Virulence factor domain-containing protein: a nanobody against it, edit by edit

The target is a virulence factor domain-containing protein from Bacteria.

Target sequence: MPQLITIYWRDIPSQVIAKHGRKSAKVRLSARFQEAIDKAAMRAGRQGSDEYLEDWRRAYEDCGPDLEEKANTRAQALETQFSDDELKRYVKAKGLTPEANPNNTLIKSIQKK

Starting nanobody, numbered sequentially along the chain like the target: QVQLQESGGGLVQAGGSLRLSCAVSGSTSDIDRYGWYRQAPGKQREFVASIYDNGGILYRDSVKGRFTISRDNAKNTVYLQMNSLKPEDTAVYYCNAHEFPDDGDHPVGLYWGQGTQVTVSS

Computed backbone of the complex, before any changes:
């Protein structure tokens, strides 16, 4: 059963993997996401620590069989969802979904592992 | 799985320059960034610079314009060129690699070198 995996540091996404058995398609998000993760980790006091590693998480969902299409589509959706301004808000919140956003639908993306 | 070895540290006068090297060996296909961190005695380790495999570069504000991170893929080496050195740059400098596995089942890896001392005298 194919799976679509989104990899987050706290609530900031980093890459998407569509996987079925031994086949996979991986799409890394643009550099601004990885830069935001590093900045958020610095604000959280976790840069270069075991605690930083503990904050990585995976979100899984079933997907259709076209692994490249599914990974690319999810990655593009994430690129659109996270504008540069939105990433700055996540950085200020130390990588967590900003809770004070009155129009925020992002809160439902919080996932604990 | 990834091994990092720093070199190029030493004693230098303020205003001087040093180039640090980080020799990278092992399986690097899943490394999404390399970085330099530094730690002075009694202080927390702090970020200095990162270079990402998709072209991004990030610097700590206090080193921007003075330090340059670069990578030579043919030599599997990451560099930190440090110019206009100041006494506050004195620290042990660590090379770091960040690994994302491609199958989603393996943990994110964080690899460190042993460090190289940089001492900047006034």
């Amino acid at each position: 059963m194919p799976q679509l995996i989104t990899i987050y540091w706290r609530d900031i996404p980093s890459q998407v993997i569509a996987k079925h058995g031994r086949k996979s398609a991986k799409v890394r998000l643009s550099a601004r996401f990885q830069e935001a993760i590093d900045k958020a980790a610095m604000r959280a006091g976790r840069q270069g620590s075991d605690e930083y590693l503990e904050d990585w998480r995976r979100a899984y969902e079933d997907c259709g069989p076209d692994l490249e299409e599914k990974a690319n589509t999810r990655a593009q959706a994430l690129e659109t969802q996270f504008s540069d301004d939105e990433l700055k808000r996540y950085v200020k919140a130390k990588g967590l979904t900003p809770e004070a956003n009155p129009n925020n639908t992002l809160i439902k993306s919080i996932q604990k592992k | 799985q990834v091994q990092l070895q720093e070199s190029g540290g030493g004693l230098v006068q303020a205003g001087g320059s040093l180039r640090l090297s980080c020799a990278v060996s092992g399986s690097t296909s899943d490394i999404d960034r390399y970085g330099w961190y530094r730690q002075a005695p009694g202080k927390q380790r702090e970020f200095v610079a990162s270079i990402y495999d998709n072209g991004g570069i990030l610097y700590r504000d206090s080193v921007k314009g003075r330090f340059t991170i670069s990578r030579d893929n043919a030599k599997n080496t990451v560099y930190l060129q440090m110019n206009s050195l100041k006494p506050e740059d004195t620290a042990v400098y660590y090379c770091n690699a960040h690994e994302f596995p491609d199958d989603g089942d393996h943990p994110v890896g964080l690899y460190w070198g042993q460090g190289t001392q940089v001492t900047v005298s006034s």

All structures and binding effects described here are computed estimates, not measurements, and only experiments could confirm them.

1. The first mutant is p.Gly56Ile/p.Leu110Asp, and it scores below the starting design, which stays the current lead. In the lead, Leu110 in CDR3 packs against the target's Gly48, Tyr52 and Leu53, while Gly56 in CDR2 only grazes the target's Glu35. The model cannot place the mutant with confidence. A likely reason is that Asp110 puts a charge where a greasy side chain was packing, though the Gly56 edit may contribute.

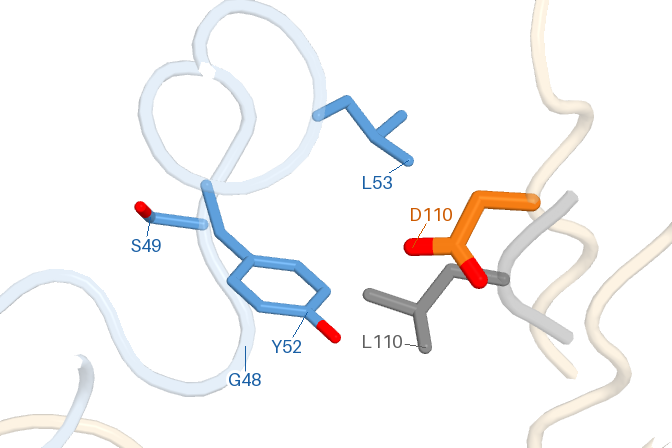
Close-up of p.Leu110Asp, with the old side chain in gray, the new one in orange and the target's Gly48, Ser49, Tyr52 and Leu53 in blue. These views use one predicted model apiece and draw its polar contacts as dashes; the text goes by what most predictions agree on, which may be fewer bonds.

2. Next comes p.Leu58Phe/p.Asp103Met/p.Gly104Ser. This mutant ranks lower than the current lead and is dropped. Leu58, in CDR2, packs on the target's Lys39; in CDR3, the backbones of Asp103 and Gly104 hydrogen-bond to the target's Lys19 and Arg58. No reliable pose emerges for the mutant, so its new contacts are unknown. The bulkier Phe58 may fit poorly, but three edits at once leave the cause open.

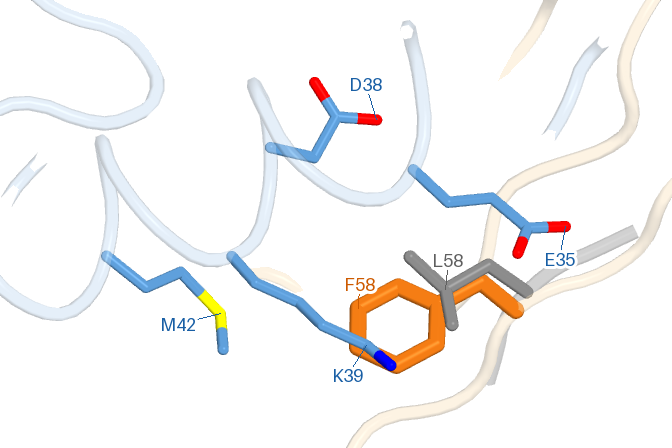
Close-up of p.Leu58Phe beside the target's Glu35, Asp38, Lys39 and Met42.

3. With p.Gly56Leu/p.Asp103Asn, predicted affinity decreases, and the current lead stands. Gly56 again starts with only a light touch on the target's Glu35, and Asp103 offers a backbone hydrogen bond to the target's Lys19. Asn103 removes a negative charge near that lysine, which may hurt, but the mutant has no trustworthy pose and the two edits cannot be separated.

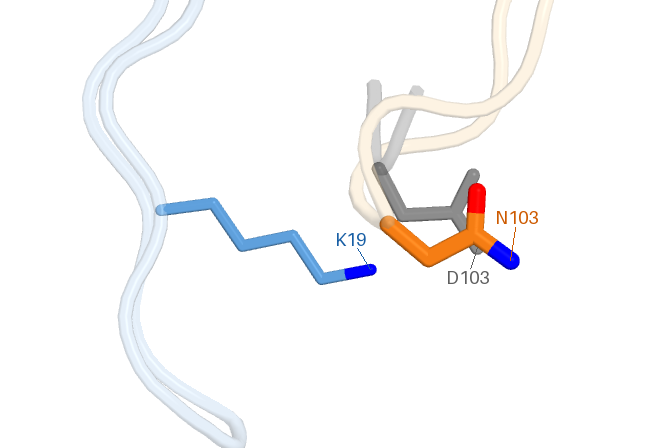
Close-up of p.Asp103Asn and the target's Lys19.

4. The mutant p.Ile31Val/p.Asp53Pro scores far above the current lead and replaces it. That is surprising on contacts alone: Asp53, in CDR2, gives up a salt bridge with the target's Arg28, and Pro53 merely brushes the target's Ala31. Val31, in CDR1, has no steady contact. Elsewhere, the backbone of Ser29 gains a hydrogen bond to Arg28, and framework residues Tyr37 and Gln44 now pack on the target's Ser49 and Glu51. These shifts don't clearly explain so large a predicted gain, nor show which edit drives it.

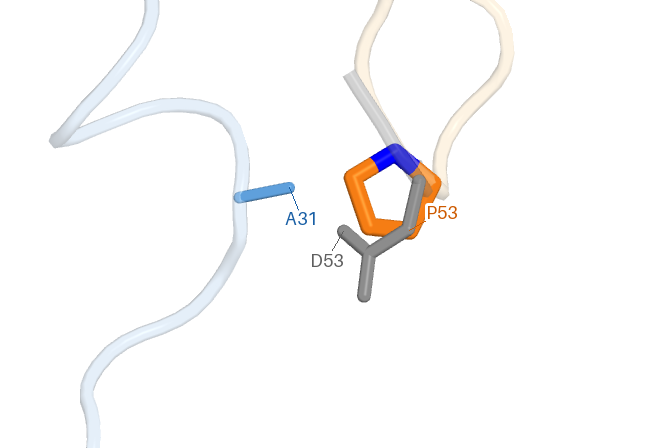
Close-up of p.Asp53Pro near the target's Ala31, with the old binder laid onto the new pose.

5. Now p.Asn54Asp/p.Phe100Tyr: it ranks lower than the current lead, so neither edit is kept. Asp54, in CDR2, still packs on the target's Ala31 as Asn54 did, but its new negative charge lies close to the target's Glu35. Tyr100, in CDR3, keeps the packing of Phe100 on the target's Arg28. Repulsion between Asp54 and Glu35 is a plausible reason, although some framework contacts with the target's Ser49 and Glu51 are lost too.

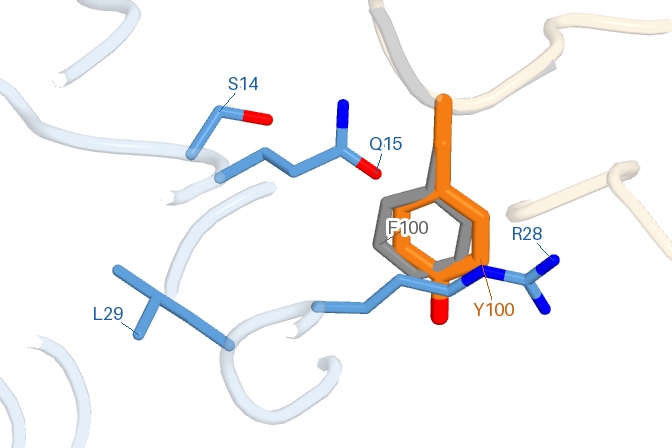
Close-up of p.Phe100Tyr beside the target's Ser14, Gln15, Arg28 and Leu29.

6. For p.Ser50Asp/p.Leu58Met, predicted affinity decreases sharply, and the current lead is unchanged. Ser50, in CDR2, lightly touches the target's Asp38, while Leu58 now packs on the target's Asp38, Lys39 and Met42. The mutant's pose is too uncertain to read. Placing an acid near Asp38 probably invites repulsion, but Met58 could share the blame.

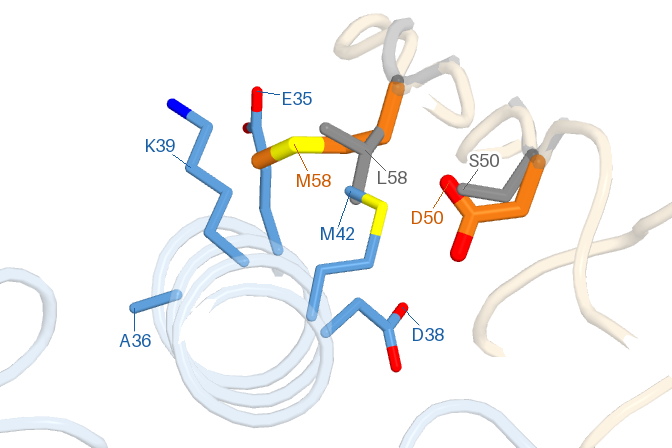
Close-up of p.Leu58Met and p.Ser50Asp, laid onto the earlier design's pose, with the target's Glu35, Ala36, Asp38, Lys39 and Met42.

7. The mutant p.Tyr52Ser/p.Asp103Tyr falls far below the current lead in the computed ranking. Tyr52, in CDR2, packs on the target's Gln34 and Glu35 and hydrogen-bonds to the target's Asp38; Asp103 now forms a salt bridge with the target's Lys19. Ser52 is much smaller and has no ring, and Tyr103 has no charge to offer Lys19. Either loss could matter, and the model gives no dependable pose to settle it.

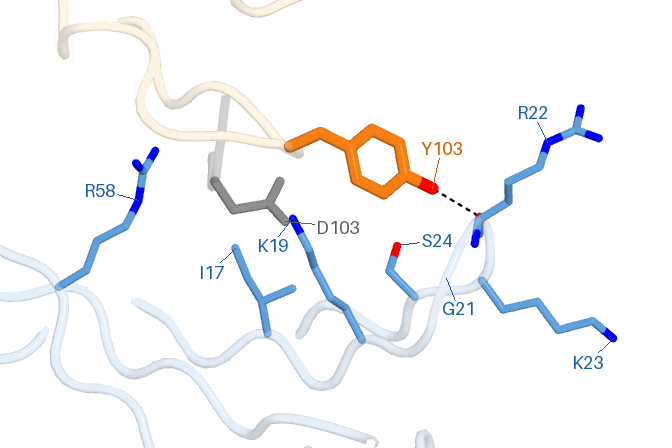
Close-up of p.Asp103Tyr among target residues including Lys19, Arg22, Lys23 and Arg58.

8. Then p.Leu58Ile/p.Asp102Gln, which ranks far lower; the current lead holds. Ile58 keeps its packing on the target's Lys39 and adds Glu35, but loses Asp38 and Met42. In CDR3, Asp102 gives up its salt bridge with the target's Lys26 and its backbone hydrogen bond to the target's Arg58, and Gln102 makes only light contacts. The likeliest inference is that neutral Gln102 cannot replace the charge pairing with Lys26.

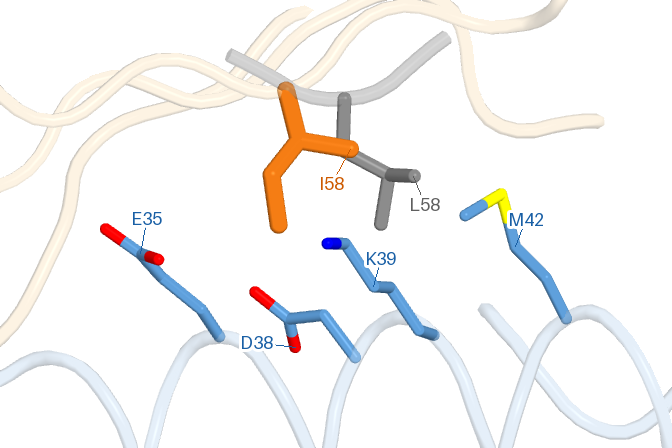
Close-up of p.Leu58Ile beside the target's Glu35, Asp38, Lys39 and Met42.

9. The triple mutant p.Asn54Tyr/p.Asp102Arg/p.Gly104Asp also scores far below the current lead and is discarded. Asp104 does gain a salt bridge with the target's Lys19 while keeping its backbone hydrogen bond to the target's Arg58. Tyr54, however, only skims the target's Ala31, and Arg102 loses the salt bridge with the target's Lys26. Arg102 now sets positive charge against positive charge, a probable penalty that the new contact at Asp104 doesn't offset.

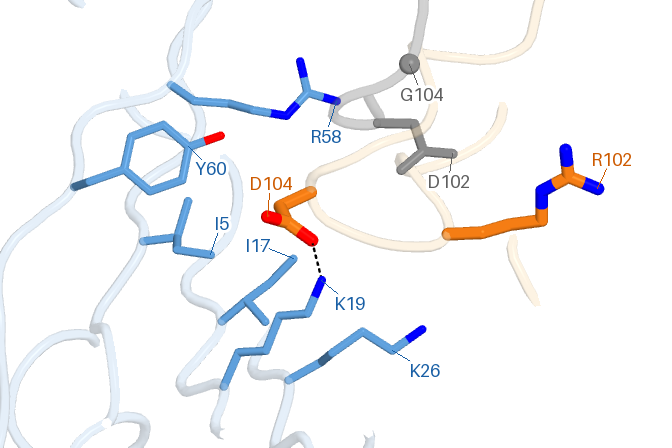
Close-up of p.Gly104Asp and p.Asp102Arg near the target's Lys19, Lys26 and Arg58, with the old binder laid onto the new pose.

10. In p.Tyr52Arg/p.Asp102Trp, predicted affinity drops by a wide margin, leaving the current lead in place. Tyr52 had been packing on the target's Gln34 and Glu35 and bonding to Asp38; Asp102 had been paired with the target's Lys26. Trp102 cannot supply that negative charge, which is a reasonable partial explanation. Arg52 could in principle attract the nearby acids, yet the mutant has no confidently modelled pose.

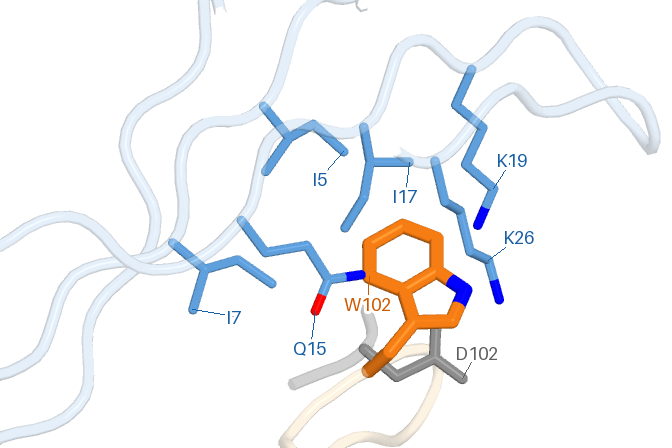
Close-up of p.Asp102Trp with the target's Ile5, Ile7, Gln15, Ile17, Lys19 and Lys26.

11. The mutant p.Arg33Gly/p.Asp105Glu ranks far below the current lead. Arg33, in CDR1, forms a salt bridge with the target's Asp38, and Gly33 has no side chain to do so. Asp105, in CDR3, merely grazes the target's Arg58, and Glu105 keeps the same charge. Losing the Arg33 salt bridge is therefore the more likely cause, though the pose is unclear and the edits were not tested apart.

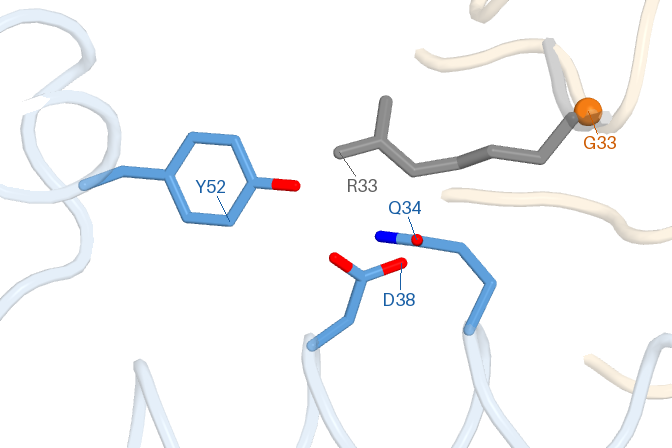
Close-up of p.Arg33Gly, laid onto the earlier design's pose, with the target's Gln34, Asp38 and Tyr52.

12. p.Arg33Lys/p.His98Phe scores far lower than the current lead, so both edits are dropped. Lys33 keeps the salt bridge with the target's Asp38 and even adds contacts to the target's Tyr52. In CDR3, Phe98 swaps hydrogen bonds to the target's Gln34 and Tyr52 for packing on Tyr52, Leu53 and Trp56. Contacts from Ser29, Gln44 and Arg45 are lost elsewhere, but nothing here clearly accounts for the size of the predicted fall.

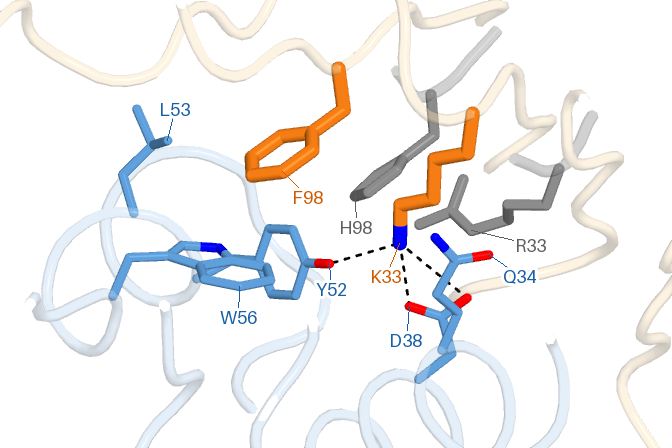
Close-up of p.His98Phe and p.Arg33Lys beside the target's Gln34, Asp38, Tyr52, Leu53 and Trp56.

13. Lysine returns in p.Arg33Lys/p.Leu58Ile, and predicted affinity again falls far below the current lead. Lys33 still pairs with the target's Asp38. Ile58 packs on the target's Glu35 and Asp38 but leaves Lys39 and Met42. The differently branched Ile58 probably fills this site less well than Leu58, while any cost of Lys33 itself remains unseparated.

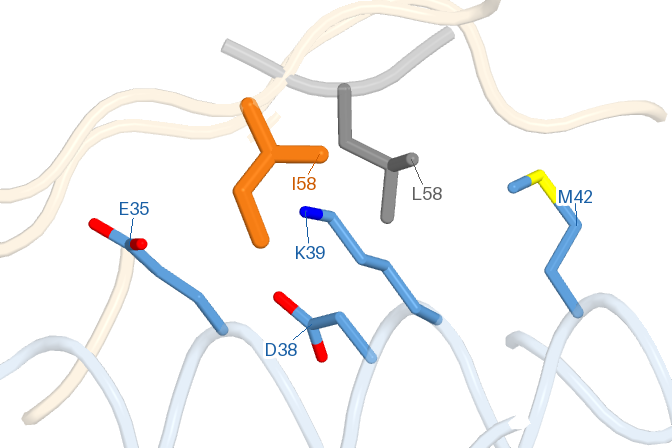
Close-up of p.Leu58Ile with the target's Glu35, Asp38, Lys39 and Met42.

14. The mutant p.Asp32Ile/p.Phe100Tyr/p.Leu110Met ranks higher than the current lead and takes its place. Ile32, in CDR1, packs on the target's Gln34, which Asp32 barely reached. Tyr100 packs on the target's Gln15 and Arg28, and its side chain hydrogen-bonds to the backbone of the target's Leu29. Met110 preserves packing on the target's Tyr52 and Leu53. The added polar group of Tyr100 may help, but the three edits share the credit.

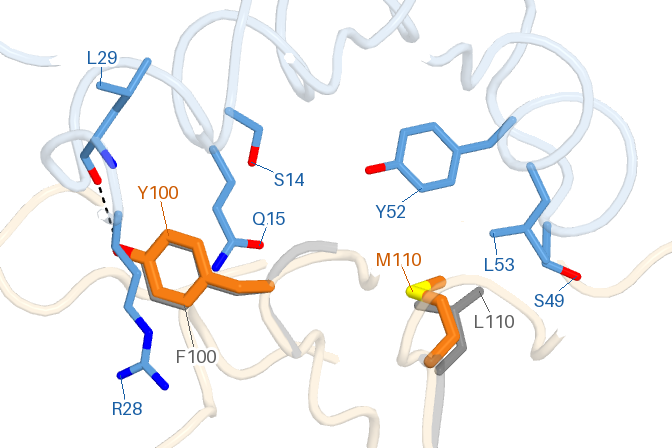
Close-up of p.Phe100Tyr and p.Leu110Met near the target's Gln15, Arg28, Leu29, Tyr52 and Leu53.

15. With p.His98Leu/p.Pro101Leu, predicted affinity increases again, and this mutant becomes the current lead. Leu98 loses the hydrogen bonds to the target's Gln34 and Tyr52 but still packs on Tyr52. Leu101, also in CDR3, gives up packing on the target's Ile7, Ser14 and Trp56. In exchange, Tyr100 gains hydrogen bonds to the target's Ser14, and the backbone of Val31 gains one to Arg28. Those additions may compensate, but the contacts don't isolate a cause.

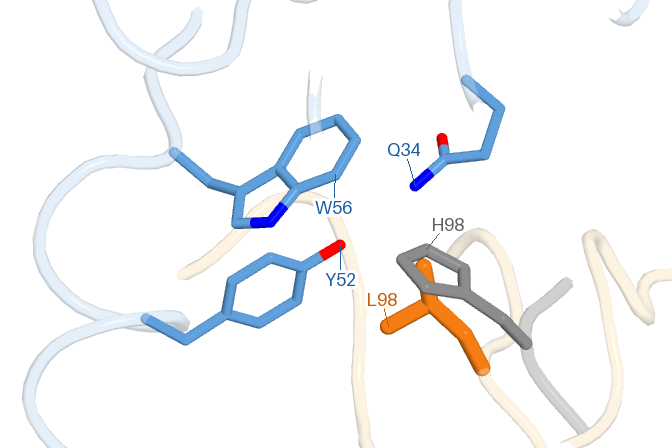
Close-up of p.His98Leu beside the target's Gln34, Tyr52 and Trp56.

16. p.Arg33Ile/p.Leu58Val scores far below the current lead, which remains in place. Ile33 carries no charge to pair with the target's Asp38, and Val58 is smaller than the Leu58 that packs on Asp38, Lys39 and Met42. The lost salt bridge is a likely contributor, but the mutant lacks a confident pose and Val58 may matter as well.

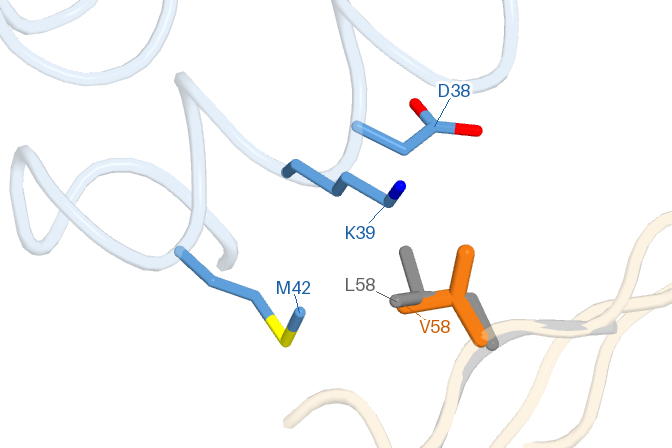
Close-up of p.Leu58Val, laid onto the earlier design's pose, with the target's Asp38, Lys39 and Met42.

17. Two large aromatics arrive together in p.Ile32Trp/p.Gly56Tyr, which ranks far lower than the current lead. Trp32 leaves the target's Gln34 for Trp56, Tyr56 packs on Gln34, and the whole pose shifts. Asp105 picks up a salt bridge with the target's Arg58, but the backbone hydrogen bonds from Ser29 and Val31 to Arg28 disappear. The added bulk probably forces the shift, though which residue does so is unknown.

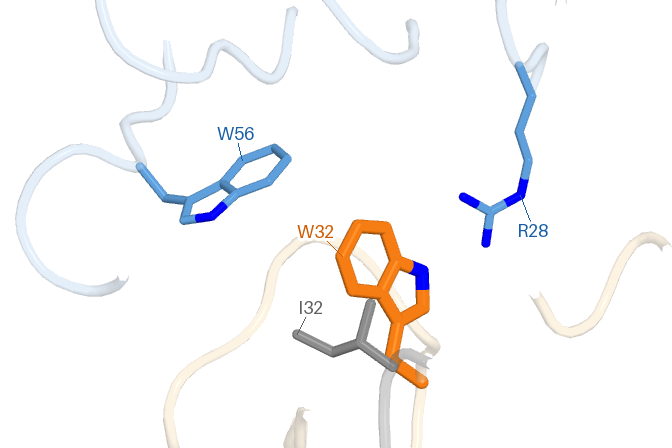
Close-up of p.Ile32Trp with the target's Arg28 and Trp56, with the old binder laid onto the new pose.

18. Finally, p.Tyr52Asn/p.Leu58His/p.Asp103Glu scores below the current lead. Asn52 retains the hydrogen bond to the target's Asp38 but loses the packing on Gln34, Glu35 and Asp38. His58 keeps its neighbors and adds a hydrogen bond to Glu35, while Glu103 forms a salt bridge with the target's Lys19. Losing the aromatic ring at position 52 is the likeliest weakness, though Tyr100 and His106 also lose contacts.

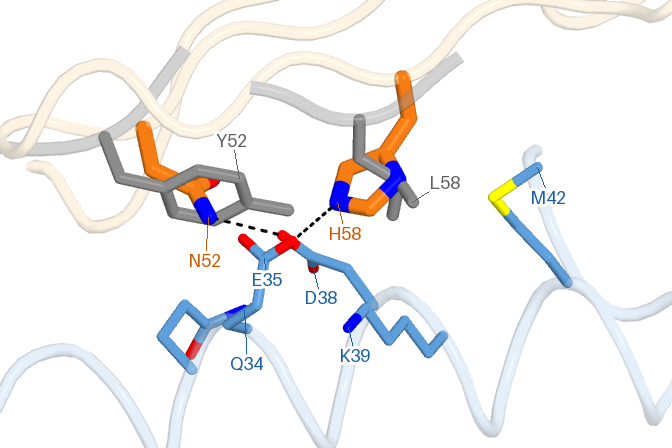
Close-up of p.Leu58His and p.Tyr52Asn beside the target's Gln34, Glu35, Asp38, Lys39 and Met42.

The overall best is the mutant from paragraph 15, which carries the edits of paragraphs 4, 14 and 15 and has a predicted affinity far above that of the starting design.

Final nanobody: QVQLQESGGGLVQAGGSLRLSCAVSGSTSDVIRYGWYRQAPGKQREFVASIYPNGGILYRDSVKGRFTISRDNAKNTVYLQMNSLKPEDTAVYYCNALEYLDDGDHPVGMYWGQGTQVTVSS

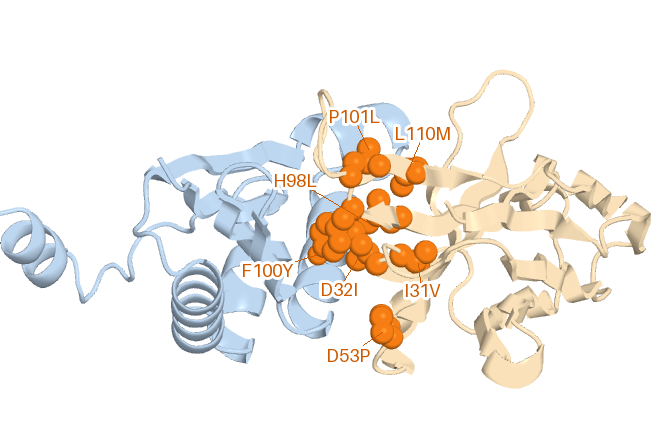
The whole final complex, with the target in pale blue, the binder in pale orange and the side chains that differ from the start as orange spheres.

What does this target want from a binder? The predictions favor a positive charge at binder position 33, facing the target's Asp38, and specifically arginine: Gly, Ile and even Lys appear only in mutants that rank far lower. They favor tyrosine at 52, which combines ring packing with a hydrogen bond to Asp38, and leucine at 58, against the target's Asp38, Lys39 and Met42. At 102, an acid suits the target's Lys26; neutral or positive replacements all sit in poor mutants. Each of these losing edits had company, so the lessons are strong hints rather than proofs.

In the rest of CDR3, the predictions favor greasy side chains at 98 and 110, near the target's Tyr52, although Phe98 came in a losing mutant, so Leu98 is the safer choice. Tyr100 appears in both a losing and a winning mutant, which suggests that its partners matter. Proline at 53 accompanies the largest predicted gain, for reasons the contacts leave unclear.

As for what to avoid, the predictions disfavor extra acids near the target's Glu35 and Asp38, positive charge near Lys26, and a charge at position 110. Replacing Gly56 with something larger never pays off here, though it was never tried alone.